Mutating an antibody Fv against a ParD family antitoxin

The target, a type II toxin-antitoxin system ParD family antitoxin from Chloroflexota, or possibly one domain of it: MNAALDKTIPILIEPLVQMGIYGSQEEALKNLVLRHVQEQIDEAEQEIARFQKKYGTSFEEWSDSLLGKATIKEEDDWMEWESARDMLESWRRIKADIEQIDVSTNPAGPP

The starting antibody Fv: VH: QVQLQQSGPELVRPGASVKISCKASGYTFTDSRINWVKQRPGQGLEWIGWINPERGTTKYNEKFKGKATLTVDKSSSTAFMQLSSLTSEDSAVYFCATRDDNFEEYWGQGTTVTVSS VL: DIVMTQAAFSNPVTLGTSASISCRSSKSRLSDKIRLAVYWYLQRPGQSPQLLIYRDSNRASGVPDRFSGSGSGTDFALRISRVEAEDVGVYYCGQRFISPATFGTGTKLELK

Here is the predicted structure of the unmutated complex.
């Protein structure tokens, strides 16, 4: 029910605008969402970096080395590494889409 | 003895949410991913996703993104799956499962969710 | 998504005889770089699925040697020699290395 969100979101967000943190409710919401999205990107990048360091190679090269002979631990790591790559691509796409949303209709404070 | 004990059956209305628990015992909870699987009456098995309890990482079947949310509570060795915006298509038995380092699998007993209008 | 195709029923079998359950995977353009590995499960009436075979042909612990898995390409089979009453149930094949993990719709093993 979108009507309940239409009432609740302004109540939650308005304090941030009144404190001068953001220039409008739309700007505040966009930035809060982007912060969460960036946290997800950072987490995925950290996981990918961990596996790259652990195996000393790219995902593609390592995957090719496993054909037909992965151990159980290598299988588990492959699944985690692949998941992190997918999450990173998904969150980067979401970030780009949100960054394109124009919320600059009424600046709330001086530059 | 590795054991996964799931919460009891749920009868819920369309549009509501439900949260299913899966309590693990007999192994170190953070050592293994928890998978979730859906079984509709007379249908096969559908993989929903997994969660790694150590890092909180997840992987979802695209069909269940936005429908299922997987979480864990390390202190109680419990995994959870929340299903949102329930419809009759969500009426099913839901299983949690884990795997050890020797490819042995352990499945919960299943939780029946019935969405009744 | 990889579709795993199973017939809904096996031919009914007599106790002590052999049964074979088939599973066919769909193919994708990525199959030359991705090793498809098939898992077999038994779900007995009123029970959770039980892993029987992992990675095409490896028996899970405690699974009798009368269960064997085989196959190549897109065609996979589970063979049960000397069928026993406890073998009655639905058999699922599945794969998990091509996201998303997918299962067949199940094949019910029935006794004559």

The site was largely helical and acidic. The target's Glu75, Asp76, Glu80 and Asp86 faced basic antibody side chains, while its Ile72, Trp78 and Met79 offered nonpolar surface. Residues labelled VH or VL belong to the antibody and the rest to the target, numbered sequentially along each chain. Every structure and binding effect described here was computed, not measured.

The first variant changed VL Tyr39 to Phe, VL Arg55 to Ile and VL Phe97 to Ile. The tyrosine had grazed Glu75, the arginine had bound Glu75 and the Ala70 backbone, and the phenylalanine had rested on Glu75 and Trp78. It ranked far below the starting design, with no reliable pose. Stripping polar partners from around Glu75 may have been responsible.

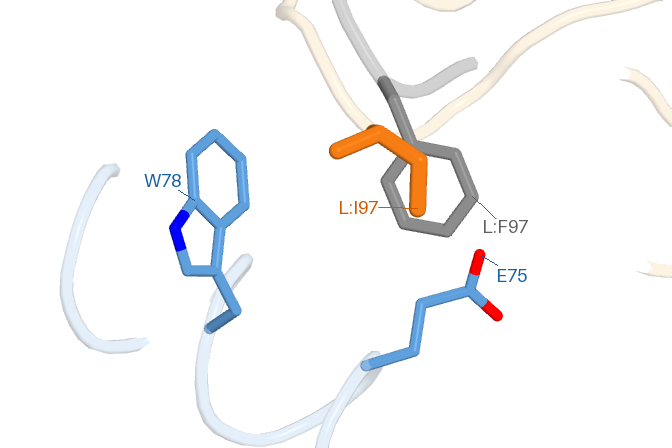
VL Phe97 to Ile near Glu75 and Trp78, with the old side chain gray, the new one orange and target residues blue. In every panel, a dashed line is a polar contact in that particular model; the discussion ignores those that don't recur across predictions.

Next came VH Arg33 to Leu and VL Ile34 to Gly. The arginine had formed salt bridges with Asp76 and Glu80, hydrogen-bonded to the Asp76 backbone and touched Met79; the isoleucine had no stable contact. Predicted binding was much stronger, and this became the running best. The leucine lay against Asp76 and Glu80, and the glycine brushed Leu67. VL Tyr39 gained a hydrogen bond to Glu75 and VH Phe103 reached Thr71, while VH Thr57 lost its bond to Glu80 and VH Lys59 its bridge to Glu82. The interface seemed to have resettled, though neither mutation could be credited alone.

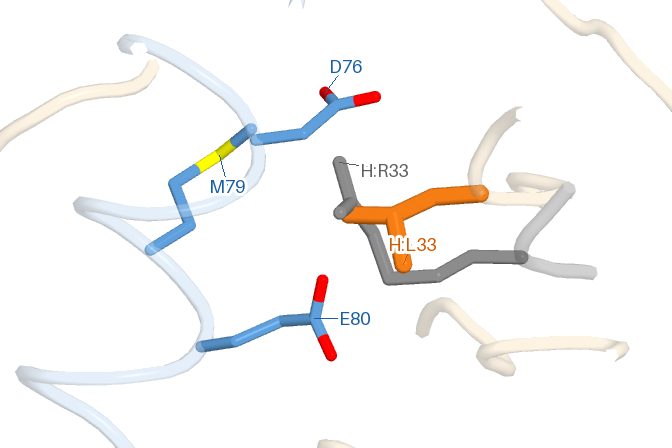
VH Arg33 to Leu, with Asp76, Met79 and Glu80.

On that background, VH Arg55 went to Tyr, VH Asp100 to Trp and VH Phe103 to Arg. The arginine had paired with Glu47 beside the like-charged Arg50, the aspartate had skimmed Ile72, and the phenylalanine had covered Thr71 and Ile72. The variant was far inferior by the score. The tyrosine met only Arg50, the tryptophan found no lasting partner, and the new arginine hardly reached Ile72. Losing both a salt bridge and nonpolar packing probably hurt.

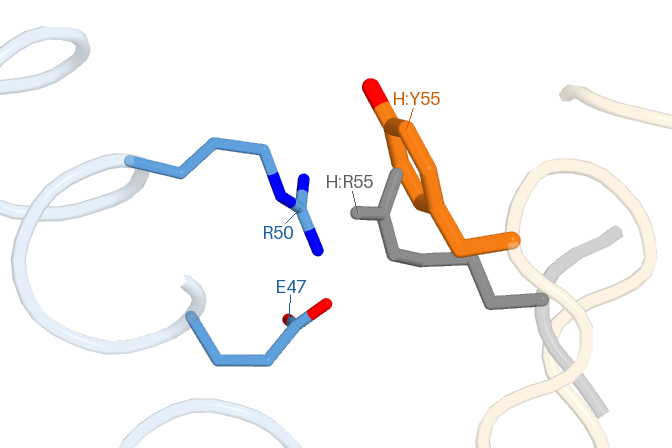
VH Arg55 to Tyr, with Glu47 and Arg50.

Another variant took VH Leu33 to Ser, VL Gly34 to Val and VL Asp56 to Val. The leucine had leaned on Asp76 and Glu80, the glycine had just reached Leu67, and the aspartate had no regular contact. Predicted binding was much weaker, and no dependable pose emerged. Serine may have been too small to replace the leucine, or valine may have constrained the VL loop.

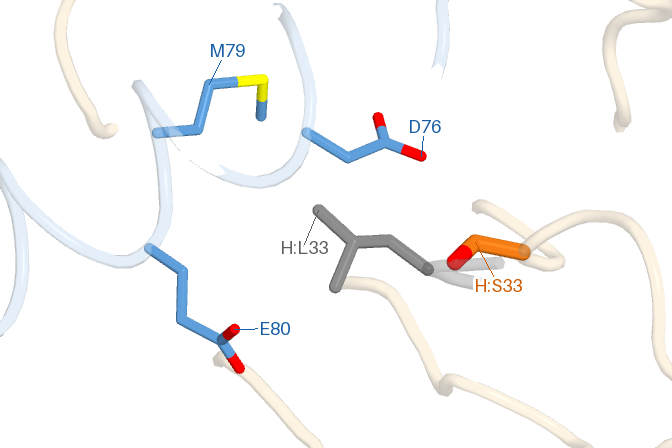
VH Leu33 to Ser, with Asp76, Met79 and Glu80.

Then VH Arg99 became Thr, VL Arg35 became Ser and VL Phe97 became Met. The VH arginine had bridged Glu75 and Asp76, the VL arginine had paired with Asp64, and the phenylalanine had lain on Glu75 and Trp78. This ranked lower. Methionine kept that packing, the threonine held only Ile72, and the serine grazed Leu67. New salt bridges from VL Lys33 to Glu82 and VL Arg96 to Glu75 apparently did not repay those lost.

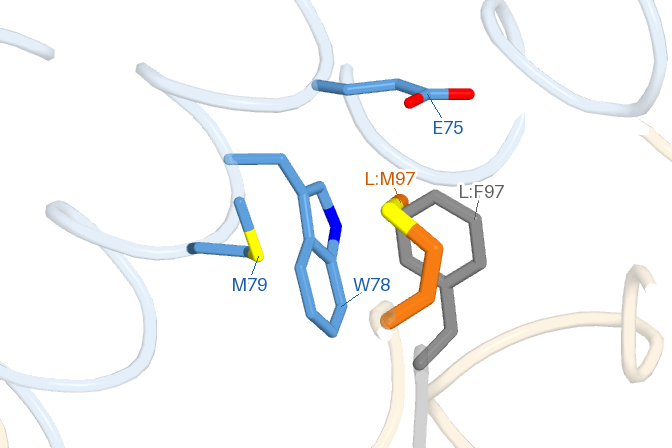
VL Phe97 to Met, with Glu75, Trp78 and Met79.

VH Leu33 to Gly was combined with VH Asp100 to Gly, removing side chains that had pressed on Asp76 and Glu80 and lightly touched Ile72, respectively. The pair was predicted to impair binding severely. The complex could not be modelled with confidence, so lost packing and looser loops remained only plausible causes.

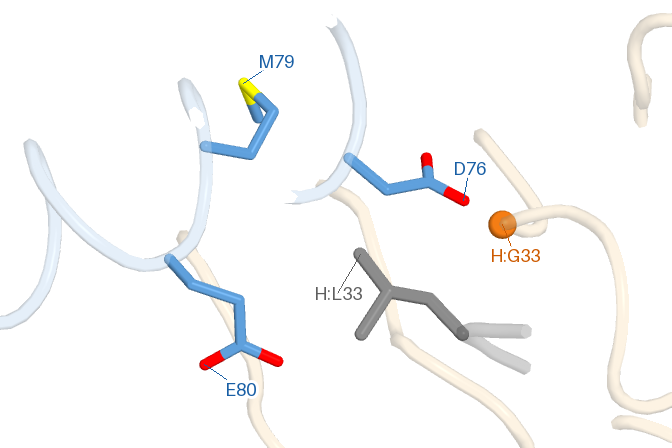
VH Leu33 to Gly, with Asp76, Met79 and Glu80.

The next mutations were VH Glu104 to Gly, VL Lys33 to His and VL Arg35 to Phe. The glutamate had no stable contact, the lysine had brushed Leu67, and the arginine had paired with Asp64. The variant was superior by the score and became the running best. The phenylalanine settled on Leu66 and Leu67, while the glycine grazed Ile72 and the histidine Trp78. VH Phe103 left Thr71 and Ile72, and VH Asp101 now lay against them, hydrogen-bonding to the backbone of Ile72 and Lys73. The glycine may have let CDR-H3 rearrange, while also removing a negative charge near an acidic target.

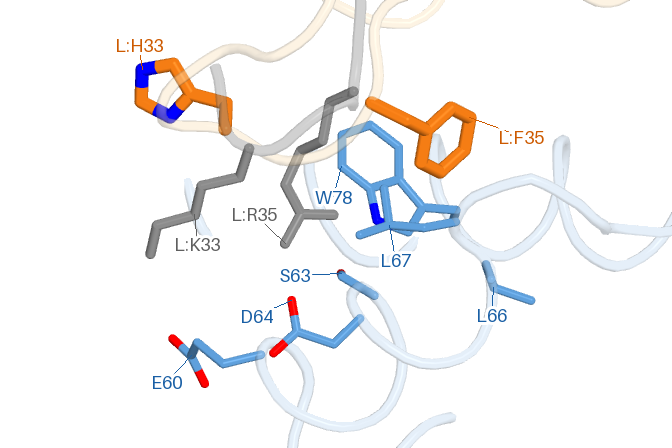
VL Arg35 to Phe and VL Lys33 to His, with Glu60, Ser63, Asp64, Leu66, Leu67 and Trp78.

From there, VL His33 went to Lys and VL Gly34 to Arg. They had made only glancing contact, with Trp78 and Leu67 respectively. Predicted binding was weaker. Neither new residue engaged the target steadily, so the contacts explained little; perhaps the loop needed glycine's flexibility.

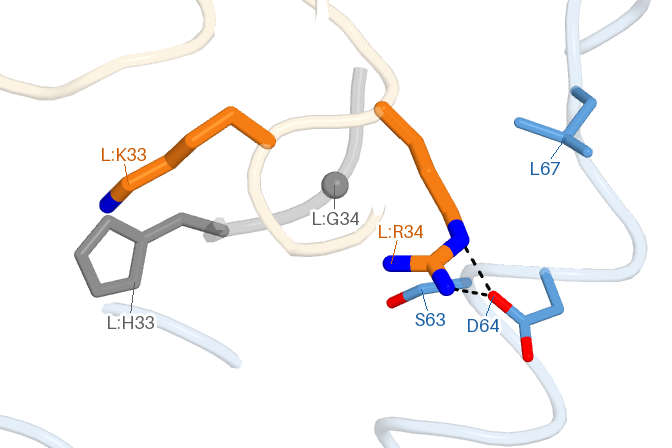
VL His33 to Lys and VL Gly34 to Arg, with Ser63, Asp64 and Leu67.

VL His33 to Lys was also paired with VH Glu54 to Asp. The histidine had skimmed Trp78, and the glutamate had no persistent partner. The ranking was essentially unchanged, and the running best stayed. The lysine skimmed Trp78 too, and the aspartate remained free. This pointed to the arginine at VL 34 as the likelier problem in the preceding variant.

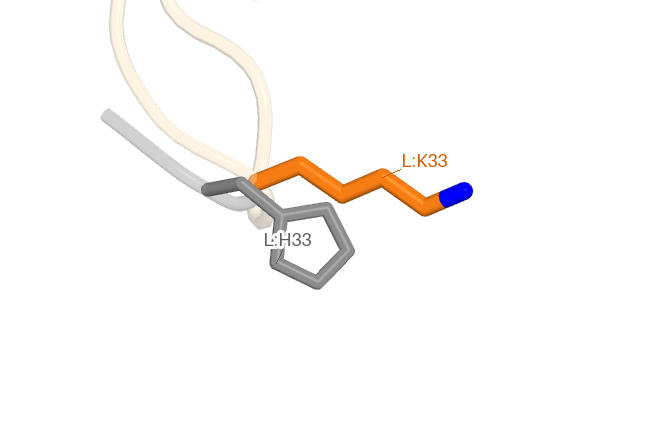
VL His33 to Lys, with no target residue near enough to draw.

The following variant changed VH Arg99 to Tyr, VL His33 to Leu and VL Phe35 to Trp. The arginine had bridged Glu75 and Asp76, the histidine had brushed Trp78, and the phenylalanine had covered Leu66 and Leu67. It was inferior by the score. Tryptophan kept both leucines, the new leucine reached Phe59, and VH Trp50 gained Met79, but the tyrosine held only Ile72. Extra nonpolar contact seemed a poor exchange for the charge pairing.

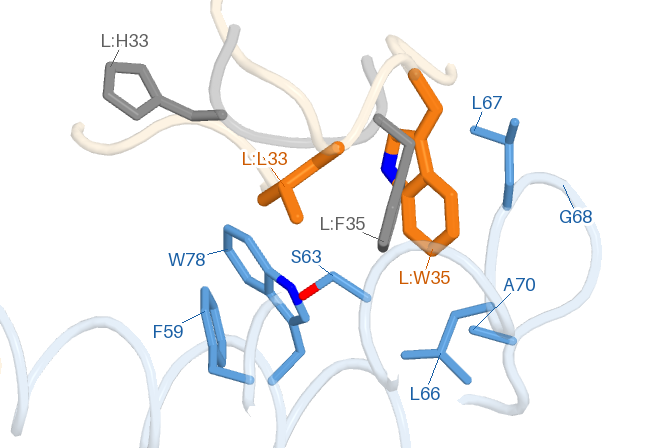
VL Phe35 to Trp and VL His33 to Leu, with nearby residues including Phe59, Leu66, Leu67 and Trp78.

VH Thr57 to Ser came with VL His33 to Tyr. The threonine had lightly touched Glu47 and Glu80, and the histidine Trp78. Predicted binding stayed about level, and neither mutation was kept. The serine still grazed Glu80, and the tyrosine packed against Ser63 and Trp78, suggesting that more contact at this edge bought little.

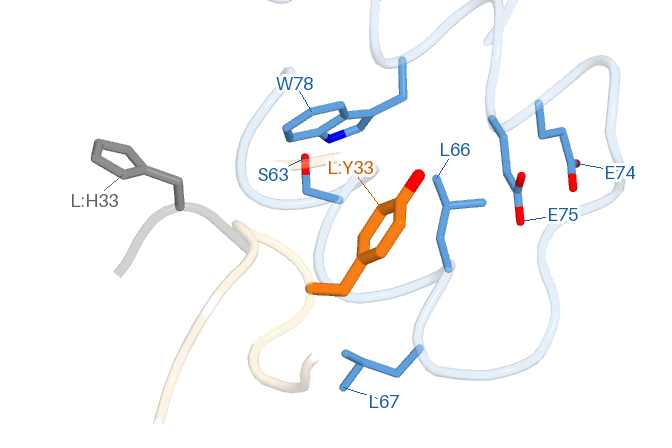
VL His33 to Tyr, the old binder overlaid on the new pose, with residues including Ser63 and Trp78.

VH Leu33 was then returned to Arg, alongside VH Asp101 to Leu. The leucine had rested on Asp76 and Glu80; the aspartate had touched Thr71 and bonded to the backbone of Ile72 and Lys73. The variant ranked much lower. The arginine regained its bridge to Asp76, but the new leucine scarcely met Ile72, and VL Tyr39 lost its bond to Glu75. A leucine side chain cannot hydrogen-bond to backbone, which probably contributed.

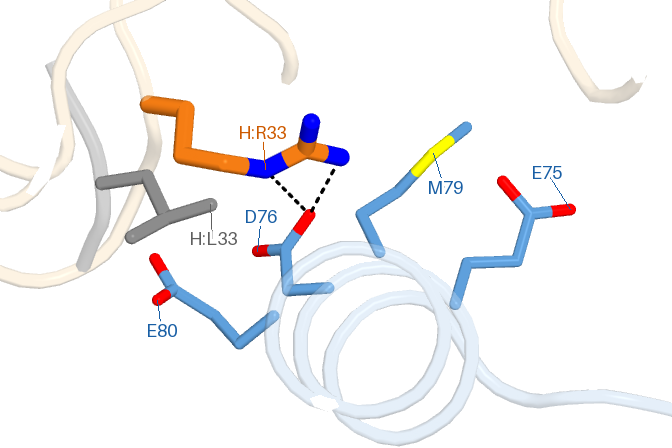
VH Leu33 to Arg, with Glu75, Asp76, Met79 and Glu80.

Next, VH Lys59 became Thr, VH Asp101 became Ser and VL Arg55 became Gly. The lysine had paired with Asp86, the aspartate had held the Ile72 and Lys73 backbone, and the arginine had bound Ala70 and Glu75. Together they were predicted to impair binding greatly. The threonine hydrogen-bonded to Ser83, but the serine had no stable contact and the glycine only neared Glu75. With several polar anchors gone together, the cost could not be apportioned.

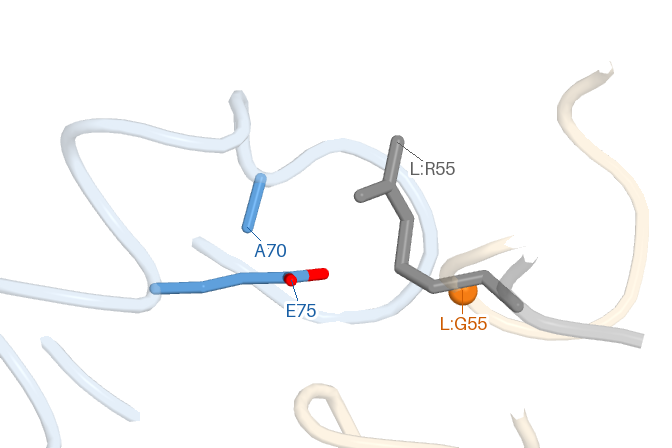
VL Arg55 to Gly, with Ala70 and Glu75.

Aromatic rings were introduced by VH Arg55 to Trp, VH Arg99 to Tyr and VH Asp100 to Phe. The arginines had paired with Glu47 and with Glu75 and Asp76, respectively, and the aspartate had grazed Ile72. Predicted binding was far weaker. The tryptophan lay on Arg50 and the tyrosine on Ile72, which the phenylalanine only brushed. VL Arg96 took up Glu75 and Asp76, but apparently could not substitute for the original salt bridges.

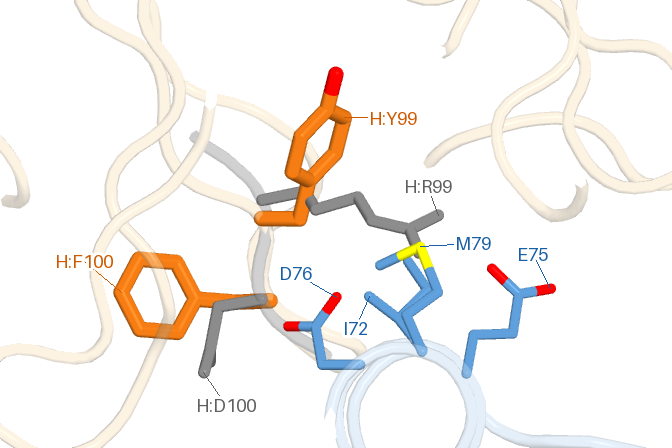
VH Arg99 to Tyr and VH Asp100 to Phe, with Ile72, Glu75, Asp76 and Met79.

VH Asp31 to Asn accompanied VL Phe35 to Ala. The aspartate had just reached Lys73, and the phenylalanine had covered Leu66 and Leu67. The variant ranked about the same, leaving the running best in place. The asparagine still grazed Lys73, while the alanine had no steady contact. The ring's packing thus looked dispensable, hinting that its earlier arrival had not driven that gain.

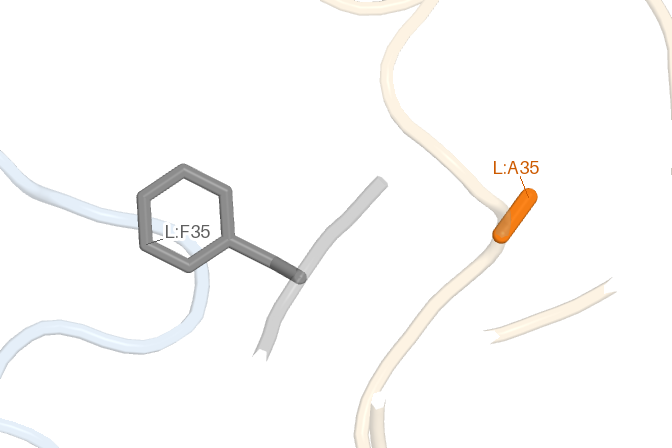
VL Phe35 to Ala, the old binder overlaid on the new pose, with no target residue near enough to draw.

Then came VH Leu33 to His, VL His33 to Lys and VL Phe35 to Arg, replacing residues that had met Asp76 and Glu80, Trp78, and Leu66 and Leu67, respectively. These were predicted to impair binding. The new histidine hydrogen-bonded to Glu80, the lysine paired with Asp86, and the arginine kept Leu67. However, VH Arg55 lost its packing on Glu47 and Arg50, and VH Asp101 left Thr71, so the new bonds may have come at the expense of overall fit.

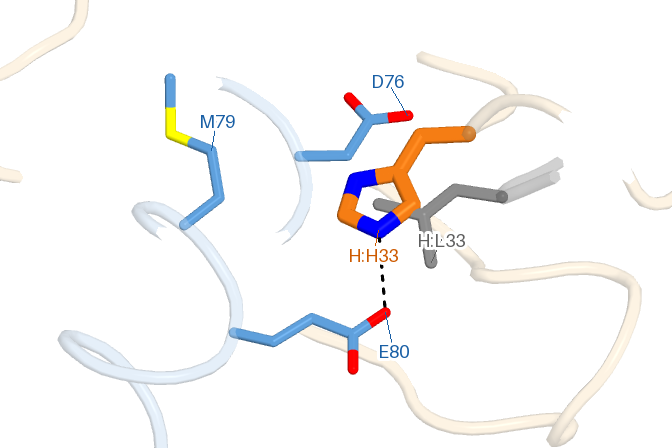
VH Leu33 to His, with Asp76, Met79 and Glu80.

VH Arg99 to Ala was tried with VH Asp100 to Thr and VL Arg55 to Ser. Both arginines had bound Glu75, the VH one also Asp76 and the VL one Ala70; the aspartate had skimmed Ile72. By the score, this was far inferior. The alanine kept Ile72, the threonine grazed Lys73, and the serine hydrogen-bonded to Glu75, but VH Asp101 lost Thr71 and Ile72. Removing both positive charges from the acidic pair was the likeliest cause.

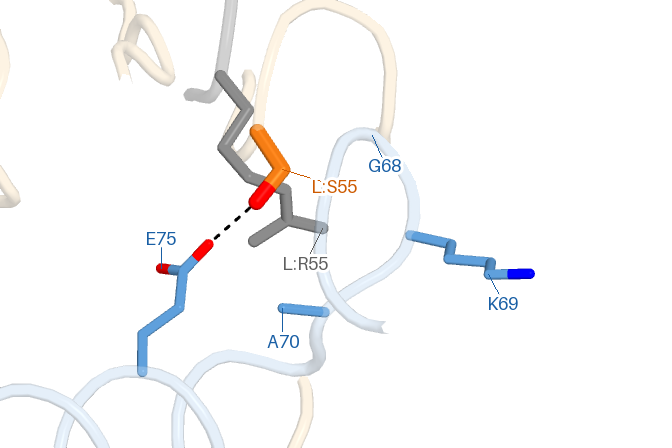
VL Arg55 to Ser, with Gly68, Lys69, Ala70 and Glu75.

The overall best carried VH Arg33 to Leu, VH Glu104 to Gly, VL Lys33 to His, VL Ile34 to Gly and VL Arg35 to Phe. It ranked far higher than the start, with a moderately confident predicted interface.

Its sequence: VH: QVQLQQSGPELVRPGASVKISCKASGYTFTDSLINWVKQRPGQGLEWIGWINPERGTTKYNEKFKGKATLTVDKSSSTAFMQLSSLTSEDSAVYFCATRDDNFGEYWGQGTTVTVSS VL: DIVMTQAAFSNPVTLGTSASISCRSSKSRLSDHGFLAVYWYLQRPGQSPQLLIYRDSNRASGVPDRFSGSGSGTDFALRISRVEAEDVGVYYCGQRFISPATFGTGTKLELK

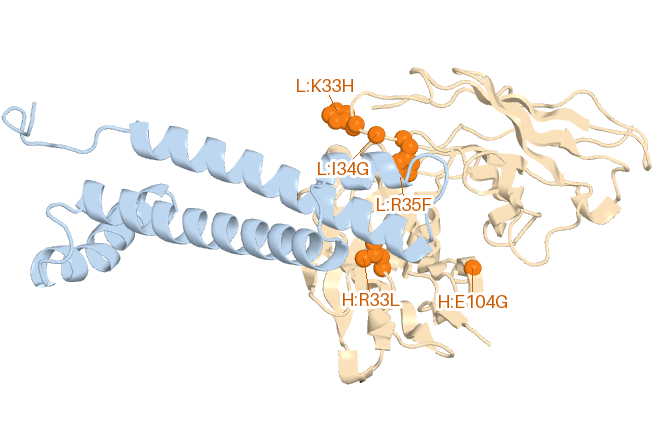
The final complex, with the target pale blue, the binder pale orange and side chains that differ from the start as orange spheres.

The predictions favored positive charge placed against the target's acids: VH Arg99 and VL Arg55 at Glu75 and Asp76, VH Arg55 at Glu47, and VH Lys59 at Asp86. They also favored VH Asp101 against the Ile72 and Lys73 backbone, a moderate nonpolar side chain such as leucine at VH 33, and glycine at VL 34 and perhaps VH 104. Around these, VL Tyr39 and VH Asn52 supplied hydrogen bonds, and VH Trp50 and VL Phe97 aromatic packing. VL 33 and VL 35 appeared tolerant.

Because mutations came in groups, these preferences remained inferences. The predictions argued against exchanging the anchoring arginines for neutral residues, shrinking VH Leu33, enlarging VL Gly34, or replacing VH Asp101 or its neighbor VH Asp100, whose sparse contacts did not explain its apparent value. Added contacts at the edge did not make up for losses at the charged center.